Engineer: A helix lysine, held by both aromatic and polar side chains of our nanobody, marks the site on the target, an ABM domain-containing protein from Dacrymycetaceae.

The target is: MASNPSEIKGTSIHLIAQMTAKPGQAEAILKHLKNVQVNAHSDNEPGCNRYDVVRYEDHFAVIENYSTQGDVDIHMASEQFKAFAAEVESLTVPGTFILKFFGET

The starting binder is: QVKLEESGGGLVQAGRSLRLSCAASEHFDRFLFIGWFRQAPGKERESVAVIFIKDGSTSYADSVKGRFTISRDNAKKTLYLQMNSLKPEDTAVYYCAALALDGEAQFSWGQGTQVTVSS

The predicted pose of the binder on its target:
Amino acid sequence: MASNPSEIKGTSIHLIAQMTAKPGQAEAILKHLKNVQVNAHSDNEPGCNRYDVVRYEDHFAVIENYSTQGDVDIHMASEQFKAFAAEVESLTVPGTFILKFFGET
Amino acid sequence: QVKLEESGGGLVQAGRSLRLSCAASEHFDRFLFIGWFRQAPGKERESVAVIFIKDGSTSYADSVKGRFTISRDNAKKTLYLQMNSLKPEDTAVYYCAALALDGEAQFSWGQGTQVTVSS
Repeated sequence: MASNPSEIKGTSIHLIAQMTAKPGQAEAILKHLKNVQVNAHSDNEPGCNRYDVVRYEDHFAVIENYSTQGDVDIHMASEQFKAFAAEVESLTVPGTFILKFFGET
Repeated sequence: QVKLEESGGGLVQAGRSLRLSCAASEHFDRFLFIGWFRQAPGKERESVAVIFIKDGSTSYADSVKGRFTISRDNAKKTLYLQMNSLKPEDTAVYYCAALALDGEAQFSWGQGTQVTVSS
């Protein structure tokens, strides 16, 4: 796996995000992730091919795909993503917020 | 592994100013964002100010807007927090933290620097 999308060459970019909510914070995380998803599925992110939010109890993952590195950059510059990123440490169990990048085989 | 080291904390009177520094072991272009967090006695750690590296945008906690300014010097790999008009409620351990895109994309944290604001 790669931890930086620029390490993926010549393919679409798959991203798996994972996190565990602090006690009582799961709904705040879900609200953030849904806001990011709405924007990712909109015309604001034409290169976002997949943004699926999945959950079991306090555990969340997001399954994502972007056509190019530039599309990942657009996603991570979105106001919704930045709002979430600014709160992620206060909402998630320390050490559980992880982003992993993969190329298509 | 990214290493972060804070400095500039101390005891300061309310209404005065203090500037924190954070030295990073890697160039900032390796980060999604870098910022300042703080933890006051008996409270959860909270975000204070962050810079998103790709577009340079900043975000501030409401409690510090207009008083604190985050900035960086890319050549020196140093992040700054200018804290003006300090209040006793700003008393906390201040941490520098970054989401580095090297290895697993997890937060890297400094050891913290104590800021104590007396009335």

Analyst: That is target Lys82, numbering each chain sequentially rather than by an antibody scheme. Every structure and binding outcome here is computed, not measured.

Engineer: Binder Phe33, in CDR1, rests on target Ala85 in the same helix. Is binding enhanced by mutating phenylalanine 33 to leucine?

Analyst: Yes, predicted binding is enhanced, and the mutation is kept. Leucine still meets Ala85, and probably fits this small nonpolar patch more comfortably than a rigid ring.

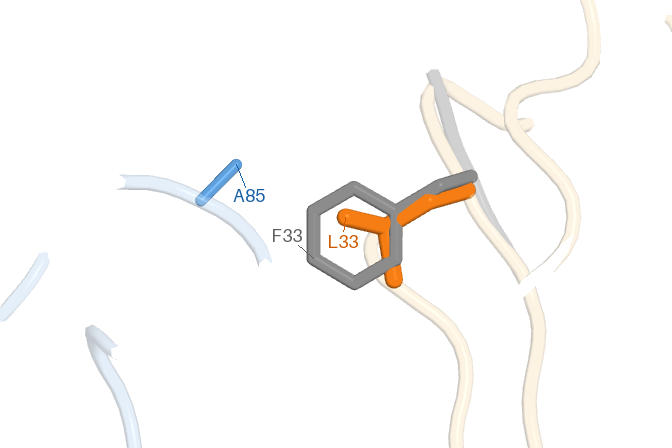
Phenylalanine 33 to leucine beside target Ala85, with the old side chain gray, the new one orange and target residues blue. Dashes in these pictures mark polar contacts in a single prediction; the description keeps to bonds found in a majority of the models.

Engineer: In CDR2, Phe52 lies against target Lys82. Would phenylalanine 52 to valine help or hurt?

Analyst: Hurt badly, by prediction, so phenylalanine stays. No reliable complex emerges. Valine is probably too short to cover the lysine's hydrocarbon stem.

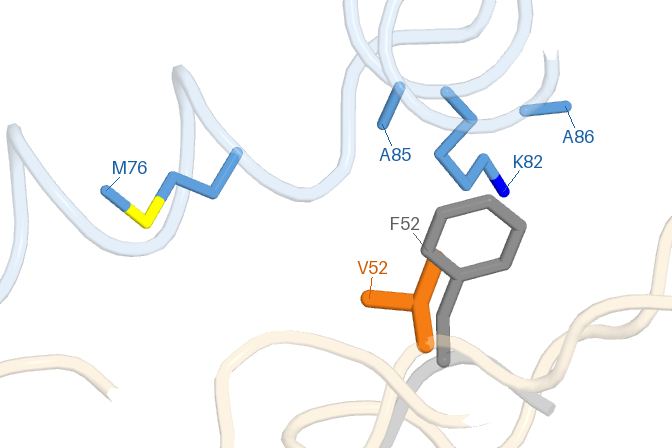
Phenylalanine 52 to valine, with target Met76, Lys82, Ala85 and Ala86.

Engineer: In CDR3, the Gly103 backbone hydrogen-bonds to target Ser3. What happens with glycine 103 to arginine?

Analyst: Predicted binding improves, and arginine carries forward. It only brushes the target, but binder Glu104 now meets target Lys100, and binder Ala105 forms a backbone hydrogen bond with target Leu99. The loop may be settling better along that strand.

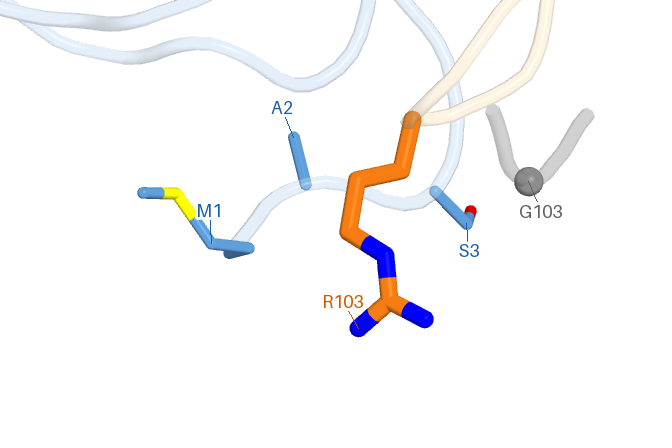
Glycine 103 to arginine near target Met1, Ala2 and Ser3, with the old binder overlaid on the new pose.

Engineer: Binder Asp102 grazes target Ser3 and Phe101. Is aspartate 102 to tyrosine better, worse or the same as the best design so far?

Analyst: Worse in the prediction, so it is dropped. Tyrosine merely skims target Ser3 and Asn4, while binder Trp109 loses its hydrogen bond to target Glu89. The ring seems to offer little in return.

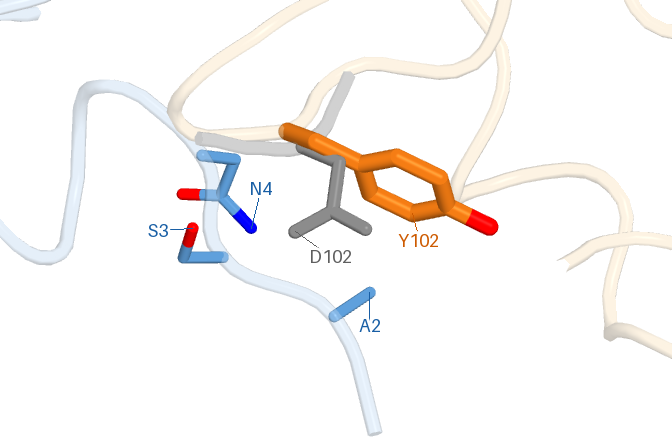
Aspartate 102 to tyrosine, with target Ala2, Ser3 and Asn4.

Engineer: Ser57 in CDR2 hydrogen-bonds to target Lys82. Does serine 57 to arginine enhance binding?

Analyst: No, predicted binding is greatly diminished, so serine stays. The binder shifts, leaving arginine barely reaching target Asp73 and Ile74. A long, positive side chain probably makes a poor neighbor for the lysine.

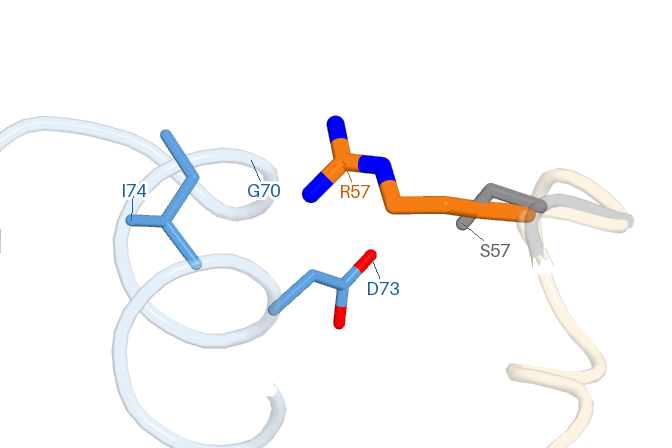
Serine 57 to arginine near target Asp73 and Ile74, with the old binder overlaid on the new pose.

Engineer: Leu101 in CDR3 touches target Pro5. Would leucine 101 to tyrosine help or hurt?

Analyst: Neither, really, as modelled, so leucine remains. Tyrosine reaches target Asn4, Pro5 and Phe101, but binder Phe52 leaves target Ala85, perhaps cancelling the gain.

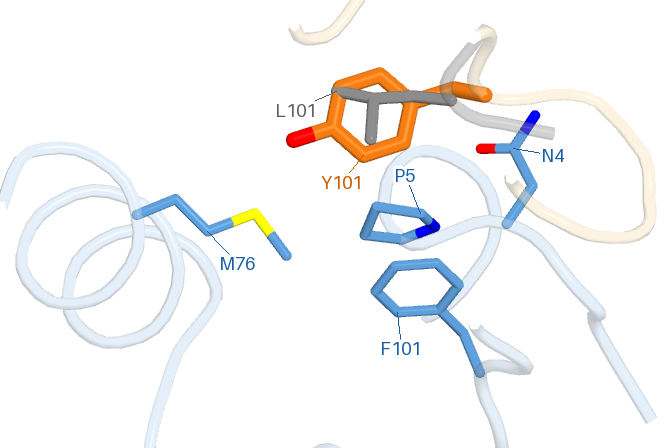
Leucine 101 to tyrosine, with target Asn4, Pro5, Met76 and Phe101.

Engineer: Back to binder Asp102, lightly touching target Ser3 and Phe101. What happens with aspartate 102 to arginine?

Analyst: Computed binding improves, and this becomes the best design so far. Arginine only grazes target Phe101, so the benefit may be indirect: binder Leu101 gains target Met76, and binder Gln106 hydrogen-bonds to the target's Gly95 backbone.

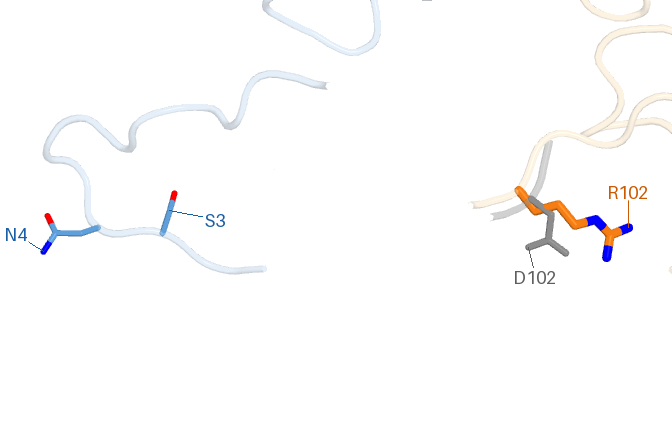
Aspartate 102 to arginine, with target Ser3 and Asn4.

Engineer: Phe107 in CDR3 sits against target Val88, Glu89 and Phe97. Is phenylalanine 107 to leucine better, worse or the same?

Analyst: Worse, by prediction, and it is not kept. Leucine retains only a faint contact with Glu89. Spanning the target's helix and neighboring loop probably takes the broader ring.

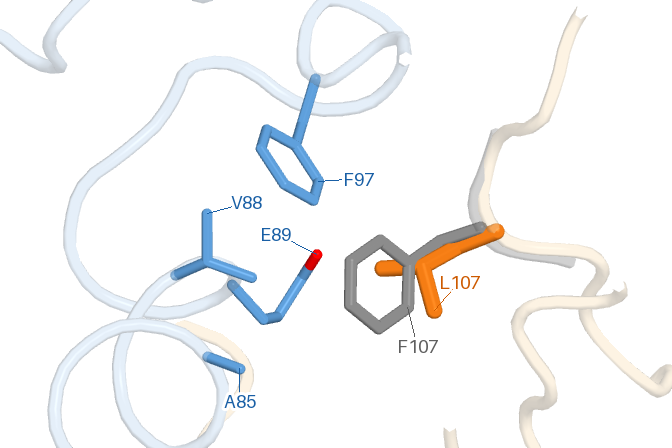
Phenylalanine 107 to leucine, with target Val88, Glu89 and Phe97.

Engineer: Binder Leu33 covers target Ala85. Is binding enhanced by leucine 33 to threonine?

Analyst: No, modelled binding is sharply diminished, so leucine stays. Threonine makes no lasting target contact, and is probably too short and polar for this patch.

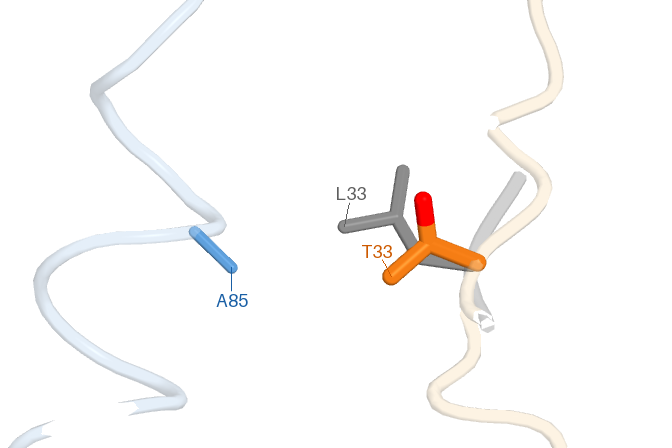
Leucine 33 to threonine, with target Ala85.

Engineer: The binder's Leu99, in CDR3, just reaches target Phe97 and the target's own Leu99. Would leucine 99 to methionine help or hurt?

Analyst: Neither, really, in the prediction, so it is not adopted. The flexible methionine lies more closely against both residues, and the contacts don't explain why that brings no gain.

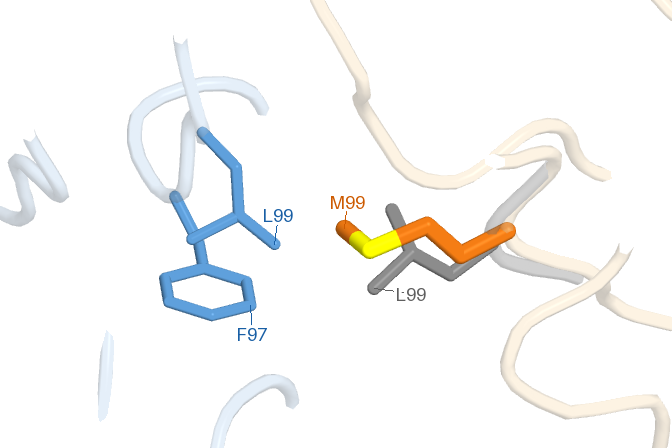
Binder leucine 99 to methionine, with target Phe97 and Leu99.

Engineer: This trial combines lysine 54 to arginine, glutamine 106 to tyrosine and phenylalanine 107 to methionine. In CDR2, Lys54 forms a salt bridge with target Asp73. In CDR3, Gln106 contacts target Gly95 and Ile98, and Phe107 covers target Val88, Glu89 and Phe97. What happens to binding?

Analyst: It is predicted to get much weaker, and none is kept. The binder shifts, with Arg54 preserving the salt bridge but Tyr106 and Met107 finding no stable contact. Losing the Phe107 ring may contribute, though the effects can't be separated.

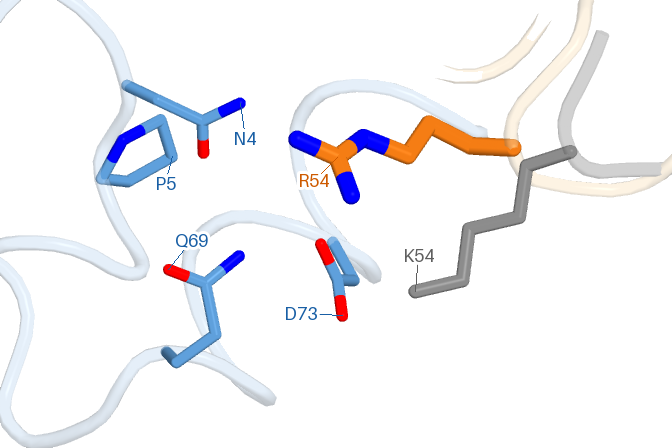
Lysine 54 to arginine, with target Asn4, Pro5, Gln69 and Asp73.

Engineer: Binder Phe52 now rests on target Lys82 and Ala85. In this background, is phenylalanine 52 to valine better, worse or the same?

Analyst: Far worse again, as computed, so it is dropped. The binder moves, and valine lands on target Asp73 and Ala77. The ring may be what holds CDR2 in place on the helix.

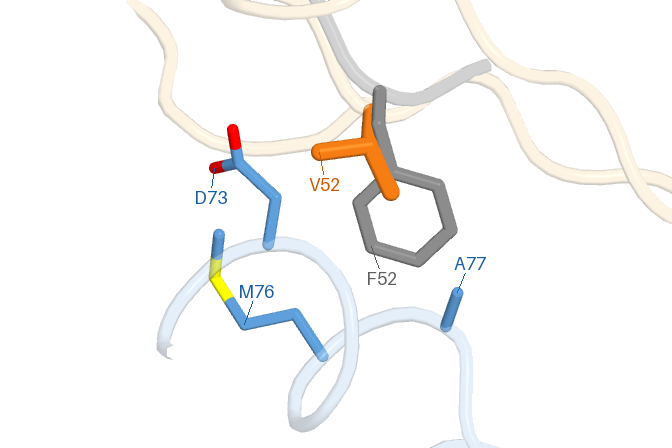
Phenylalanine 52 to valine near target Asp73, Met76 and Ala77, with the old binder overlaid on the new pose.

Engineer: Binder Arg103 and Ala105 pair backbone to backbone with target Phe101 and Leu99 respectively, and binder Phe107 meets target Val88, Glu89 and Phe97. Is binding enhanced by arginine 103 to leucine, alanine 105 to phenylalanine and phenylalanine 107 to tryptophan together?

Analyst: No, predicted binding is greatly diminished, and the set is discarded. Leucine touches target Met1 and Ser3, phenylalanine target Leu99, and tryptophan only target Glu89. The combination may disrupt the backbone pairing, but no single mutation can be blamed.

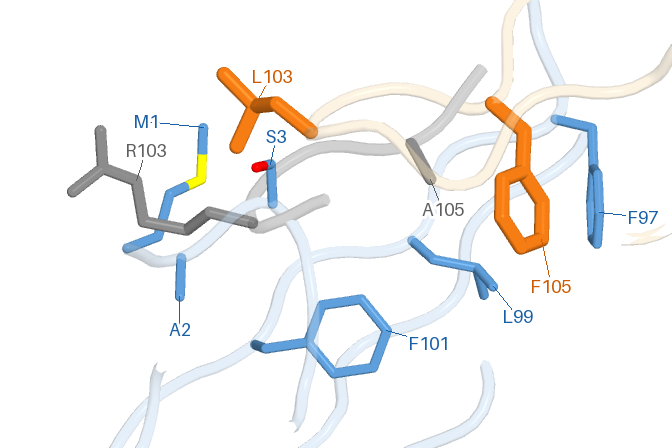
Arginine 103 to leucine and alanine 105 to phenylalanine, with target Met1, Ser3, Leu99 and Phe101.

Engineer: Binder Phe31, in CDR1, has no steady partner, while Arg103 and Ala105 make those same backbone bonds. Would phenylalanine 31 to leucine, arginine 103 to glycine and alanine 105 to serine help or hurt?

Analyst: Neither, really, by prediction, so the best design so far stands. Both bonds survive, and glycine also pairs with the target's Ser3 backbone. This suggests the pairing doesn't require the arginine side chain in this setting.

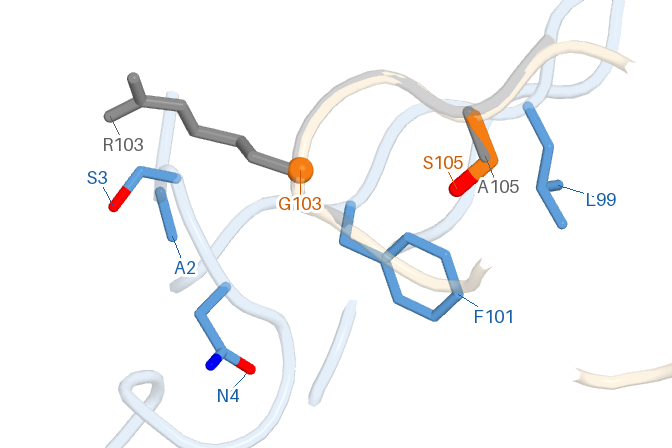
Arginine 103 to glycine and alanine 105 to serine, with target Ser3, Leu99 and Phe101.

Engineer: What happens with phenylalanine 52 to asparagine, replacing the binder's ring over target Lys82 and Ala85?

Analyst: Modelled binding gets far weaker, and phenylalanine stays. The binder can't be placed with confidence. Like valine, the small, polar asparagine probably lacks the broad nonpolar face this helix suits.

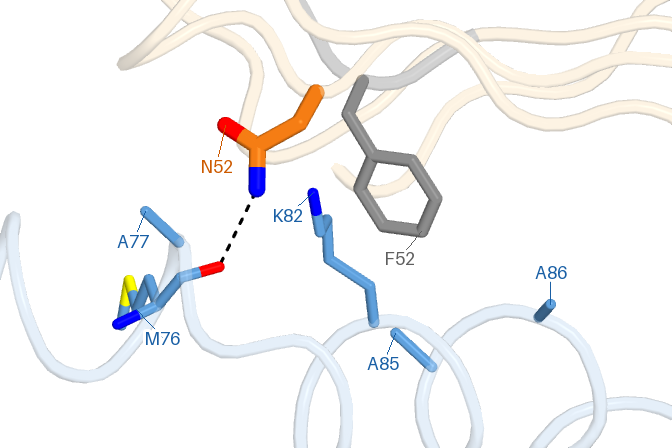
Phenylalanine 52 to asparagine, with target Lys82, Ala85 and Ala86.

Engineer: Binder Leu33 still sits on target Ala85. Is reverting leucine 33 to phenylalanine better, worse or the same?

Analyst: Far worse in the prediction, so leucine remains. The ring reaches Ala85, but binder Leu101 loses target Met76, and binder Arg103 its backbone bond to target Phe101. The extra bulk may unsettle CDR3.

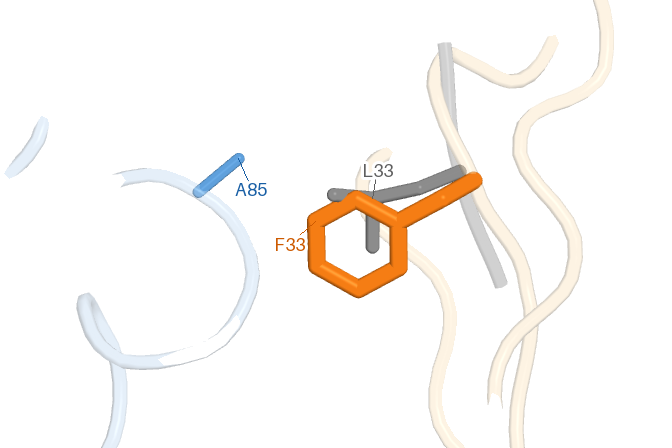
Leucine 33 to phenylalanine, with target Ala85.

Engineer: Binder Arg30, in CDR1, makes no lasting contact, Ala105 pairs with target Leu99, and Gln106 touches target Gly95 and Ile98. Is binding enhanced by arginine 30 to serine, alanine 105 to serine and glutamine 106 to arginine?

Analyst: Yes, predicted binding is enhanced, and all three carry forward. Binder Ser105 keeps the backbone bond and also nestles against target Leu99, while binder Arg106 retains Ile98 but not Gly95. A closer fit along the strand is plausible, but the credit belongs to the set.

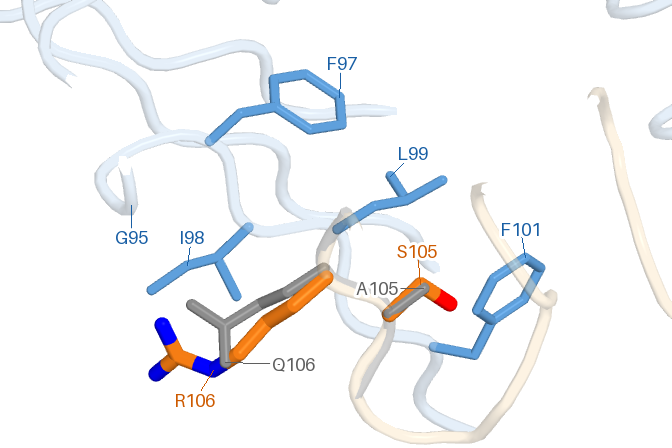
Alanine 105 to serine and glutamine 106 to arginine, with target Gly95, Ile98 and Leu99.

Engineer: Binder Leu33 covers target Ala85, Arg102 skims target Leu99 and Phe101, and Glu104 lies on target Ile98 and Lys100. Would leucine 33 to alanine, arginine 102 to isoleucine and glutamate 104 to tryptophan help or hurt?

Analyst: Hurt greatly, as computed, so none is kept. Alanine loses steady contact, isoleucine brushes target Ser3 and Asn4, and tryptophan holds only Lys100. Shortening residue 33 and removing a negative charge beside that lysine could both contribute.

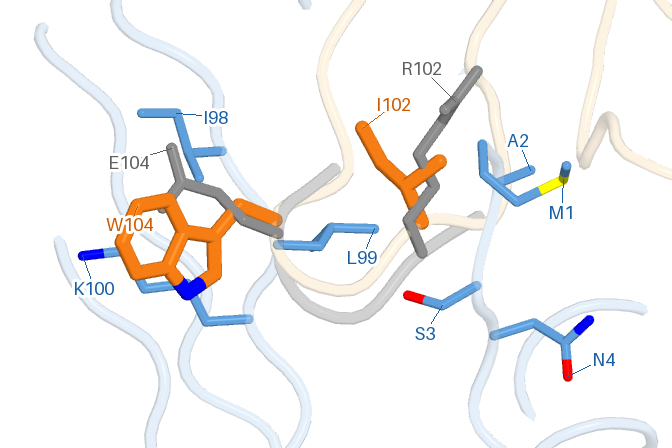
Glutamate 104 to tryptophan and arginine 102 to isoleucine, with target Ser3, Asn4, Ile98 and Lys100.

Engineer: Binder Leu101 contacts target Met76 and Phe101. What happens with leucine 101 to phenylalanine?

Analyst: Predicted binding gets weaker, so leucine stays. The ring keeps both partners and adds target Pro5, but binder Phe52 leaves target Ala85 and Ala86. As with tyrosine, a ring here seems to cost packing on the helix.

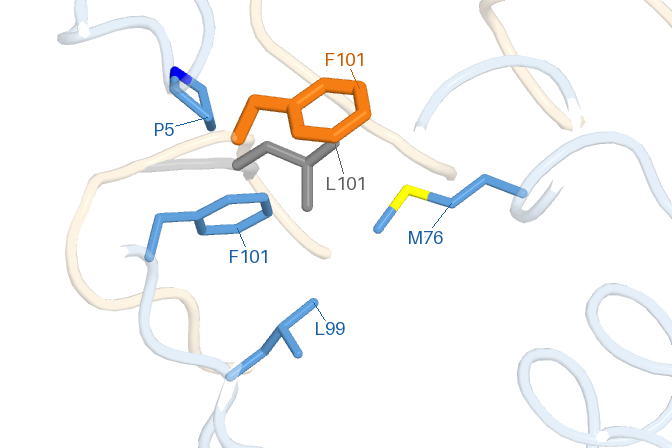
Binder leucine 101 to phenylalanine, with target Pro5, Met76 and Phe101.

Engineer: Which design is best overall?

Analyst: The one combining arginine 30 to serine, phenylalanine 33 to leucine, aspartate 102 to arginine, glycine 103 to arginine, alanine 105 to serine and glutamine 106 to arginine. It is predicted to bind far better than the start, with a confidently modelled interface.

Its sequence is: QVKLEESGGGLVQAGRSLRLSCAASEHFDSFLLIGWFRQAPGKERESVAVIFIKDGSTSYADSVKGRFTISRDNAKKTLYLQMNSLKPEDTAVYYCAALALRRESRFSWGQGTQVTVSS

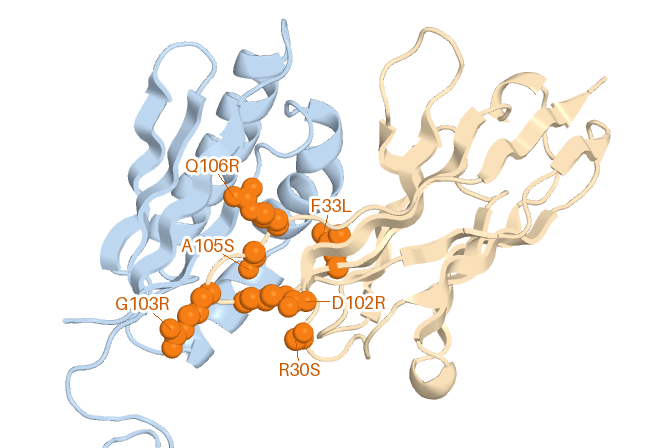
The final complex, target pale blue and binder pale orange, with side chains that differ from the start as orange spheres.

Engineer: What does this target want from a binder?

Analyst: Over the target's helical surface, the predictions favor closely sized nonpolar side chains: binder Leu33 on Ala85, Phe52 across Lys82, Ala85 and Ala86, and Phe107 spanning Val88, Glu89 and the loop's Phe97. Binder Leu32 and Leu101 cover target Met76. Polar contacts surround these, with binder Asp55 and Ser57 holding target Lys82, binder Lys54 meeting target Asp73, and framework Glu44 and Trp109 engaging target Lys22 and Glu89.

Along the target's strand, they favor backbone pairing through binder residues 103 and 105, with a small side chain at 105 and arginine at 102. They disfavor replacing the rings at binder positions 52 and 107, putting arginine at 57, or going shorter or aromatic at 33. Extra bulk in CDR3 earns no predicted benefit merely by touching more of the target.